# Side-chain changes in a minibinder against a predicted Actinomycetes kinase

The binder covers an exposed β-strand edge of the target, a predicted kinase from Actinomycetes, together with the loop that follows it and the face of a neighbouring helix. All structures and binding effects described here are computed, and none has been measured.

Target sequence: MPALVITRGLPGSGKTTYAKRWVAEDPERRFRVNRDDLRAMGHGGRAGVRWQEDAVTTAQKAQVLALLRAGLSVIADDTNLPDASVEQWRQLAEQAGAHLVAVDLREVPVETCIARDAARGAGGGRLVGGDVIRRIADEGRCRVLDAA

Starting binder, 94 residues: RDFVEELSEAFDKLGLELLEITIRLEDPKGKGKLDSERATVYFILLKKGKKEKYVVNAEIKTDSDEIFDIVQSVENSTTKKVIDKAKKIVEEEN

Computed backbone of the complex, before any changes:
């Protein structure tokens, strides 16, 4: 029975490092998917346009469902901060007959995430930026008060 | 055999369906220089034939601050602790 693994956490929390190593431990049976990579491939990496984001979501869900049905375990290497994102993955895991596993990195402090992001950017990787990370963190703190 | 399959089978023998696992890393900012990093694993279980969901958890300590090693420690250390708690759920149903 395959697993759908999702990461939860800010940019710079270590999600991608974990996800890539997780795949590397069993590359014949494990597959990583990621929204940023789909944006880059699908429409040149721009974010913030609603219908493009919807297309990325559609593509990602289709890709994950097909891979799980093919018997691969899949990691969705994304922030997955809203509870609604987790619920959508839960429903997809049920649809595919897969177990849902969440690796929750939301307790990594904002300042650590900002420092790691900056170091990654200095090394030639993706740079999100401290202001963006703080904004995402502030939105996530507001959502810690769950819909209860 | 992988961790999720092993636990799913063990829960099934107790009449429990494994729905979801969450591995939450506690205080990963490295303050564990005084204490080891910790993770809490949560298992969302459904008693077969019922609507009620149950949560069983275990806290796992590790000497590593590497996320992969912490998750591996959860996988290696969790099974017996969680199964014992799940047995109590079945015994305390009424």
């Amino acid at each position: 029975m395959p697993a759908l693994v999702i990461t939860r956490g800010l940019p710079g929390s270590g999600k991608t490092t974990y996800a890539k190593r997780w795949v590397a431990e069993d590359p014949e049976r494990r597959f990583r998917v990621n929204r940023d990579d789909l944006r880059a491939m699908g429409h040149g990496g721009r974010a913030g346009v609603r219908w493009q984001e919807d297309a990325v979501t559609t593509a990602q869900k289709a890709q994950v469902l097909a891979l799980l049905r093919a018997g691969l375990s899949v990691i969705a290497d994304d922030t997955n901060l809203p509870d609604a994102s987790v619920e959508q993955w839960r429903q997809l895991a049920e649809q595919a007959g897969a177990h849902l596993v969440a690796v929750d990195l939301r307790e990594v402090p904002v300042e650590t995430c900002i420092a790691r992001d900056a170091a990654r950017g200095a090394g030639g990787g993706r740079l999100v930026g401290g202001d963006v990370i703080r904004r995402i963190a502030d939105e996530g703190r507001c959502r810690v008060l769950d819909a209860a | 055999r992988d961790f999720v399959e092993e636990l799913s089978e063990a829960f099934d023998k107790l009449g429990l369906e494994l729905l979801e696992i969450t591995i939450r890393l506690e205080d990963p900012k490295g303050k564990g220089k005084l204490d080891s990093e910790r993770a809490t694993v949560y298992f969302i279980l459904l008693k077969k034939g019922k609507k009620e969901k149950y949560v069983v958890n275990a806290e796992i300590k590790t000497d590593s601050d590497e996320i992969f090693d912490i998750v591996q420690s959860v996988e290696n250390s969790t099974t017996k602790k969680v199964i014992d708690k799940a047995k109590k759920i079945v015994e305390e149903e009424n």

In the starting model, the binder's first strand pairs with the backbone of target L100, A102 and D104. Its second helix rests against target Y18, R21, W22 and E25. Each trial alters the baseline, the best design so far, and its changes are carried forward only if the result is superior.

## Trial 1: S64D

Binder S64 lies in a loop and has no stable contact with the target. With aspartate there, the design is inferior by the score. D64 also makes no contact, but the binder shifts and its E20 loses a salt bridge to target R90. The effect is probably indirect, perhaps through loop conformation.

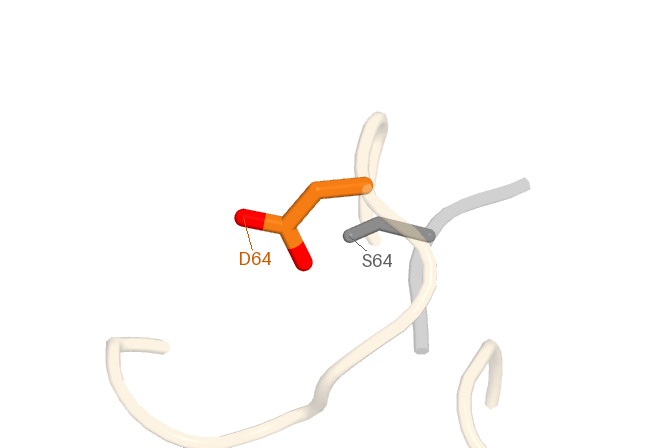
S64D, with the old binder overlaid on the new pose and no target residue in range; close-ups show old side chains in gray, new ones in orange and target residues in blue. Throughout, dashed lines are the polar contacts of just the one model drawn; only those that persist from model to model count as bonds in the text.

## Trial 2: I21F

In the binder's first strand, I21 forms backbone hydrogen bonds with target L100 and A102 and rests against V101. The phenylalanine variant is far inferior by the score. F21 keeps these contacts, yet the pose moves and binder I67 leaves target G14. The ring may be too bulky for the original arrangement.

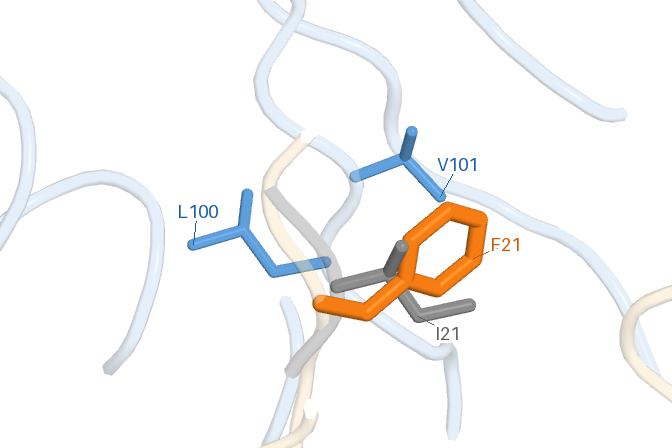
I21F beside target L100 and V101.

## Trial 3: E5F/I21P

Binder E5, in the first helix, hydrogen-bonds to the backbone of target M1, while binder I21 pairs with target L100 and A102. By the score, the double change is far inferior. No reliable pose is obtained. Proline lacks the amide hydrogen needed for strand pairing, which makes it a plausible cause, although its effect is not separated from that of E5F.

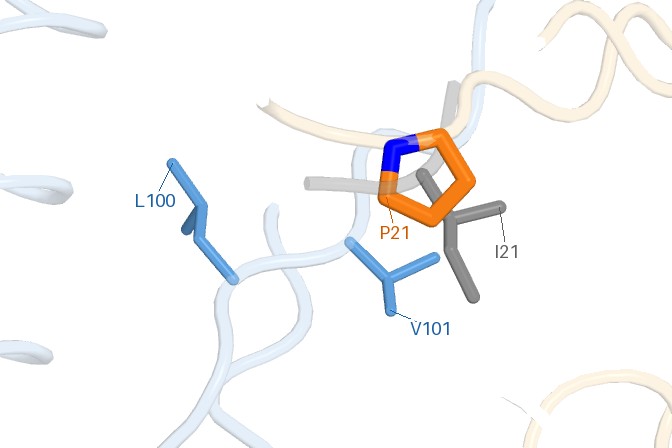
I21P with target L100 and V101.

## Trial 4: I23L/I67T

Binder I23 pairs with the backbone of target A102 and D104, and binder I67, in the second helix, lies against target G14, Y18 and L105. The result is inferior by the score. L23 preserves the pairing, but T67 gives up the isoleucine's contacts and only grazes target E25 in a shifted pose. Lost nonpolar packing is a likely reason, though I23L may contribute.

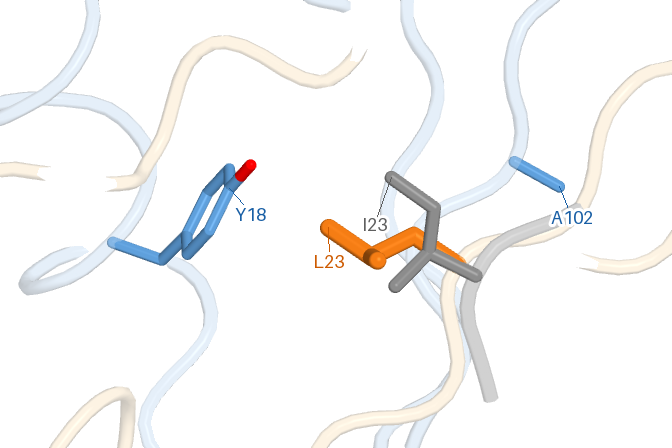
I23L with target Y18 and A102.

## Trial 5: L19K/I21V

Both positions belong to the binder's first strand, where L19 brushes target L100, and I21 pairs with target L100 and A102 while touching V101. This variant is superior by the score and becomes the baseline. K19 and V21 make the same contacts as their predecessors, so contacts do not explain the gain. Valine may fit the strand more compactly, and lysine may better tolerate solvent, but neither change is tested alone.

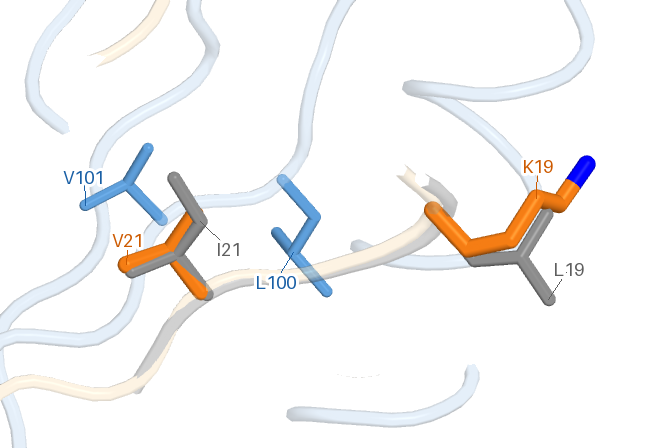
I21V and L19K near target L100 and V101.

## Trial 6: E26Y/A58G

Binder loop residue E26 sits near the like charge of target E107; A58, in the binder's third strand, has no lasting target contact. Changing the two gives a design that is inferior by the score. Y26 meets target E107 only lightly, and binder D27 loses a backbone hydrogen bond to that residue. Any relief of repulsion may be outweighed by a disturbed loop or a strand loosened by glycine.

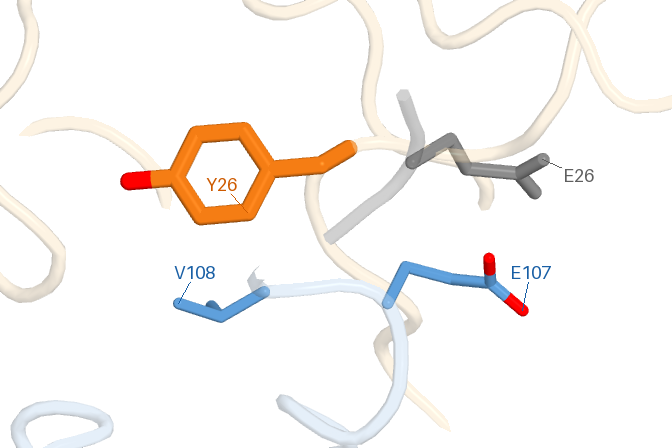
E26Y beside target E107 and V108.

## Trial 7: V71L

V71, in the binder's second helix, leans on target Y18. Leucine proves inferior by the score. It retains that contact and also reaches target V103, but the hydrogen bond from binder D27 to target E107 disappears. The longer side chain may gain local contact at the expense of fit elsewhere.

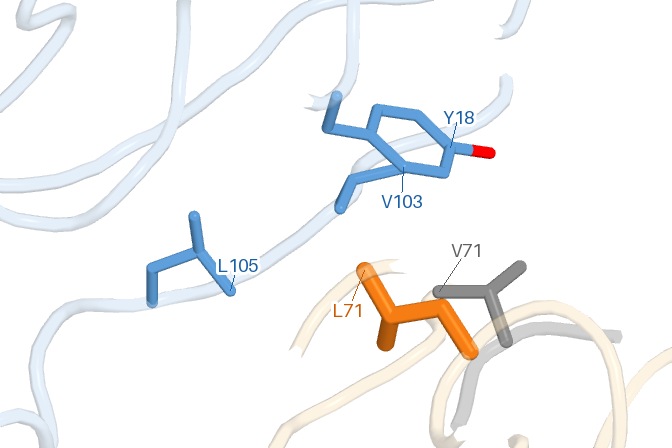
V71L with target Y18, V103 and L105.

## Trial 8: L25Y/E26D

Binder L25 ends the first strand, pairing with target D104 and touching L105, and binder E26 lies near target E107. The score places this variant far below the baseline. Y25 keeps the leucine's contacts and adds target Y18 and V103, while D26 has no stable partner. The pose shifts, binder I67 loses target G14 and Y18, and binder D27 loses its bond to target E107. Tyrosine may be crowding out the helix, although the shorter acid could also matter.

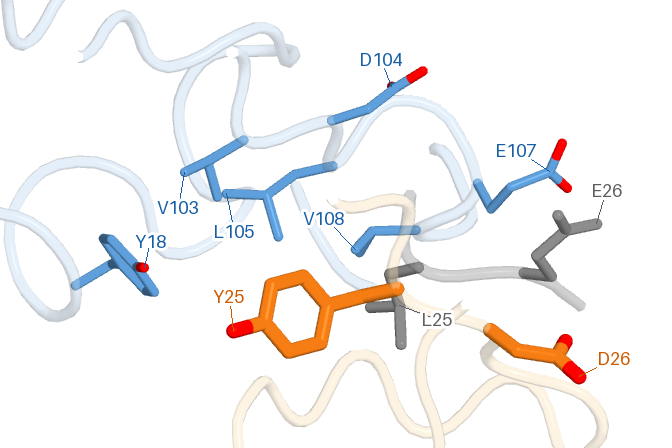
L25Y and E26D with target Y18, V103, D104, L105, E107 and V108.

## Trial 9: E37F

E37 occupies a binder loop and does not steadily engage the target. With phenylalanine, the design is comparable by the score, and the baseline stands. F37 settles against target P109, while binder L25 loses target L105 and binder I67 loses target G14. The gain and the losses may cancel.

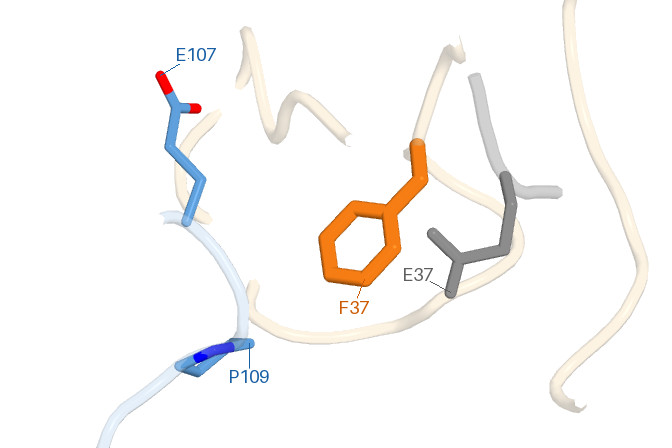
E37F near target E107 and P109.

## Trial 10: L18I/I23F

In the binder's first strand, L18 lies against target H99, and I23 pairs with target A102 and D104. The score is essentially unchanged, so neither change is kept. I18 retains only marginal contact with target H99, whereas F23 maintains the pairing and adds packing against target V101. The two effects may offset each other, or both may be small.

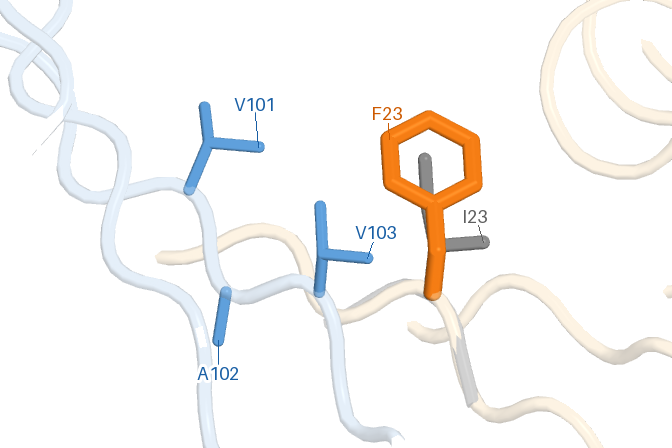
I23F with target V101, A102 and V103.

## Trial 11: K19E/V71Q

Binder K19 lightly touches target L100, and binder V71 contacts target Y18. Together the changes are far inferior by the score. E19 still grazes target L100, and Q71 stays against target Y18 and adds a hydrogen bond to it, while binder I67 loses target G14. The new bond may not repay the cost of removing water from a polar amide, and the charge reversal at binder position 19 could also be responsible.

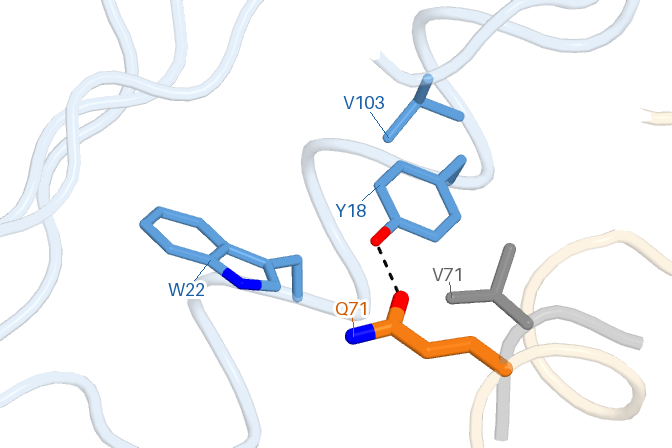
V71Q with target Y18, W22 and V103.

## Trial 12: Y54L

Y54 belongs to the binder's third strand and makes no persistent target contact. The leucine variant is superior by the score, and Y54L joins L19K/I21V in the baseline. L54 is likewise out of contact, but binder D2 gains a salt bridge to target R30, and binder K19 now pairs with the backbone of target L100. Altered packing within the binder may allow the strand pairing to extend.

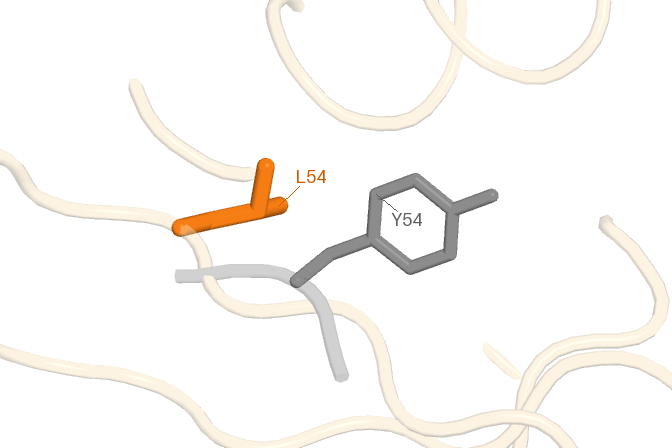
Y54L, with the old binder overlaid on the new pose and no target residue near enough to draw.

## Trial 13: Y42R/A58G

Binder Y42 and A58 sit in the second and third strands, neither in steady contact with the target. Their joint replacement is inferior by the score. The new residues gain no contact, and binder F68 separates from target W22. A58G also appears in the inferior design of trial 6, which is consistent with glycine weakening the sheet but does not isolate it.

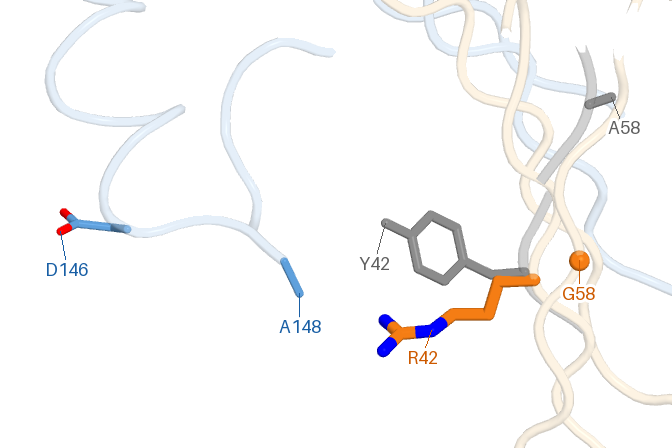
Y42R and A58G with target D146 and A148.

## Trial 14: V21I/K61E

In the current baseline, binder V21 pairs with target L100 and A102, and binder loop residue K61 has no stable target partner. This combination is far inferior by the score. I21 keeps the pairing and adds contact with target V101, E61 remains unengaged, and the salt bridge from binder D2 to target R30 is lost. The result fits a preference for valine, but the charge reversal could equally account for it.

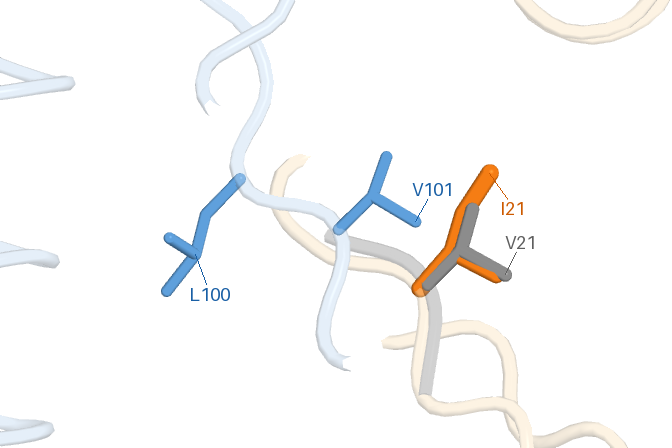
V21I beside target L100 and V101.

## Trial 15: V21G

Binder V21, hydrogen-bonded through its backbone to target L100 and A102, here loses its side chain. By the score, glycine is far inferior. The backbone bonds persist, but binder I67 and F68 lose target Y18 and W22, respectively. A β-branched side chain probably steadies the strand and helps position the helix in a way that flexible glycine cannot.

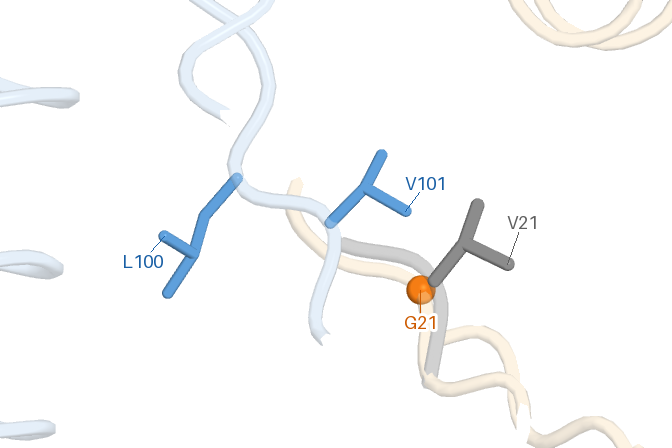
V21G beside target L100 and V101.

## Trial 16: E26Y

Binder E26 rests against target E107 in this baseline. Tyrosine, now introduced alone, is far inferior by the score. Y26 also contacts target E107, but the binder moves. Despite new contacts, including binder L25 with target Y18, binder K19 loses its pairing with target L100 and binder E66 loses a salt bridge to target R21. The bulky ring appears to disturb the alignment of the wider interface.

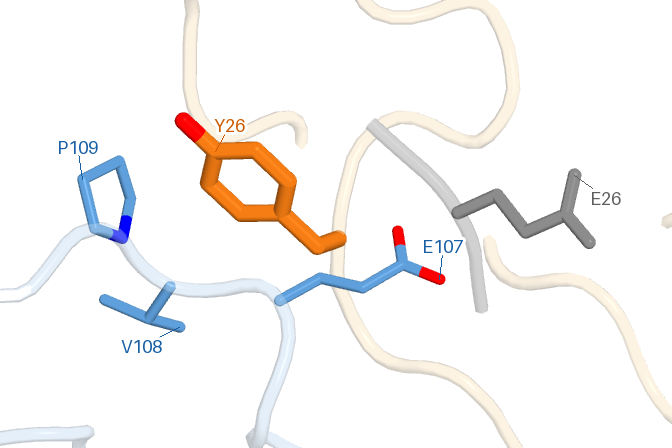
E26Y with target E107, V108 and P109, the old binder overlaid on the new pose.

## Trial 17: G32Y

G32, in a binder loop, skims target P109 and T112. The variant is about level with the baseline by the score and is not adopted. Y32 finds no stable target contact, suggesting that this peripheral position contributes little.

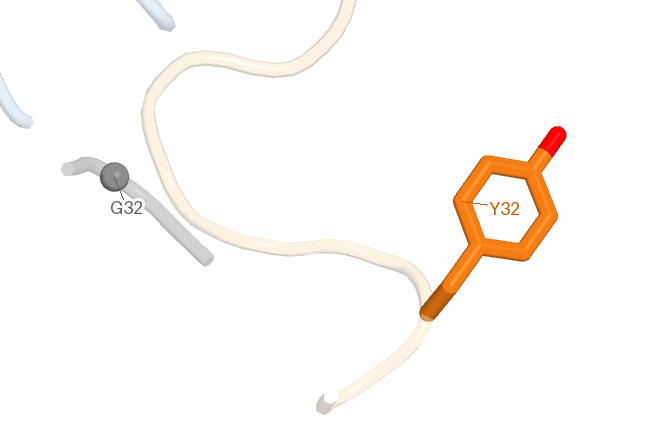
G32Y, with the old binder overlaid on the new pose and no target residue within drawing range.

## Trial 18: E37F

Binder loop residue E37, still without a steady target contact, is replaced in a baseline that now includes Y54L. This time the design is inferior by the score. F37 does not engage target P109 as it does in trial 9. Binder D2 and E66 lose their salt bridges to target R30 and R21, and binder F68 loses target W22. The effect of this change appears to depend on the rest of the binder.

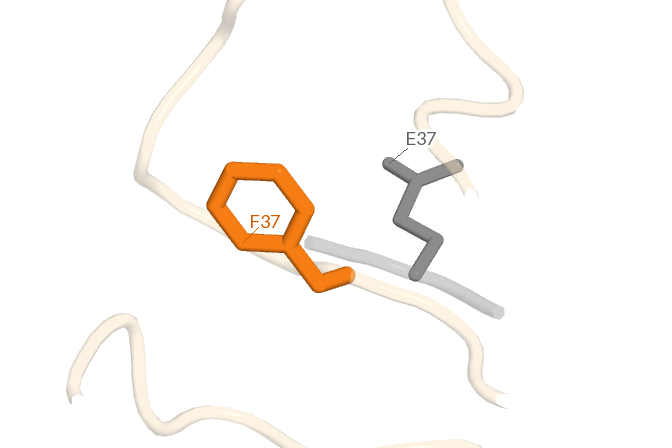
E37F, with no target residue close enough to draw.

## The final design: L19K/I21V/Y54L

The best design overall comes from trial 12. It is far superior to the start by the score, and its interface is predicted with confidence.

Final binder: RDFVEELSEAFDKLGLELKEVTIRLEDPKGKGKLDSERATVYFILLKKGKKEKLVVNAEIKTDSDEIFDIVQSVENSTTKKVIDKAKKIVEEEN

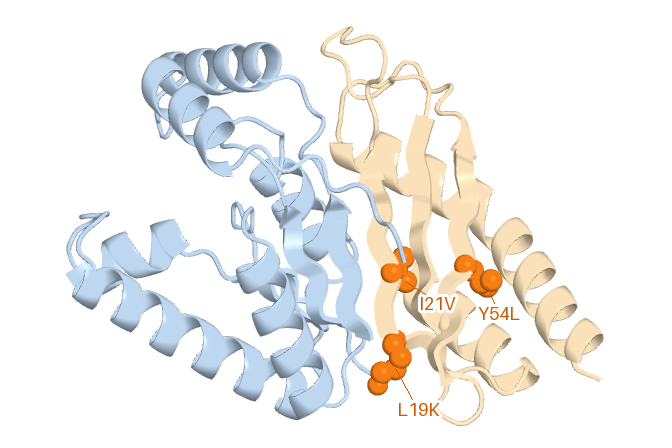
The final complex, with the target in pale blue, the binder in pale orange and the side chains changed by L19K/I21V/Y54L as orange spheres.

## What the predictions favor for this target

The predictions favor a binder strand that extends the target's sheet, with binder positions 19, 21, 23 and 25 pairing through their backbones with target L100, A102 and D104. Position 21 appears best served by compact, β-branched valine. Phenylalanine and glycine are strongly disfavored there, and proline and a return to isoleucine fare badly in combination with other changes. Lysine at binder position 19 is favored alongside that valine, and leucine at position 54 seems to support the interface indirectly.

Beside the strand, the favored design places nonpolar binder L25, I67, F68 and V71 on the patch formed by target Y18, W22 and L105, with binder V4 and L18 against target H99. Acidic binder residues meet the surrounding target arginines: D2 with R30, E20 with R90, and E66 and D69 with R21. Several of these positions are never varied, so their roles rest on the modelled structure alone.

The predictions argue against leucine at binder position 71, aspartate at 64 and tyrosine at 26, where glutamate is preferred despite the nearby target E107. Less certainly, because the changes come in pairs, they disfavor polar residues at binder positions 67 and 71, an aromatic ring at 25 and glycine at 58. An added local contact does not by itself improve predicted binding; the favored designs keep both the strand and the helix seated on the target.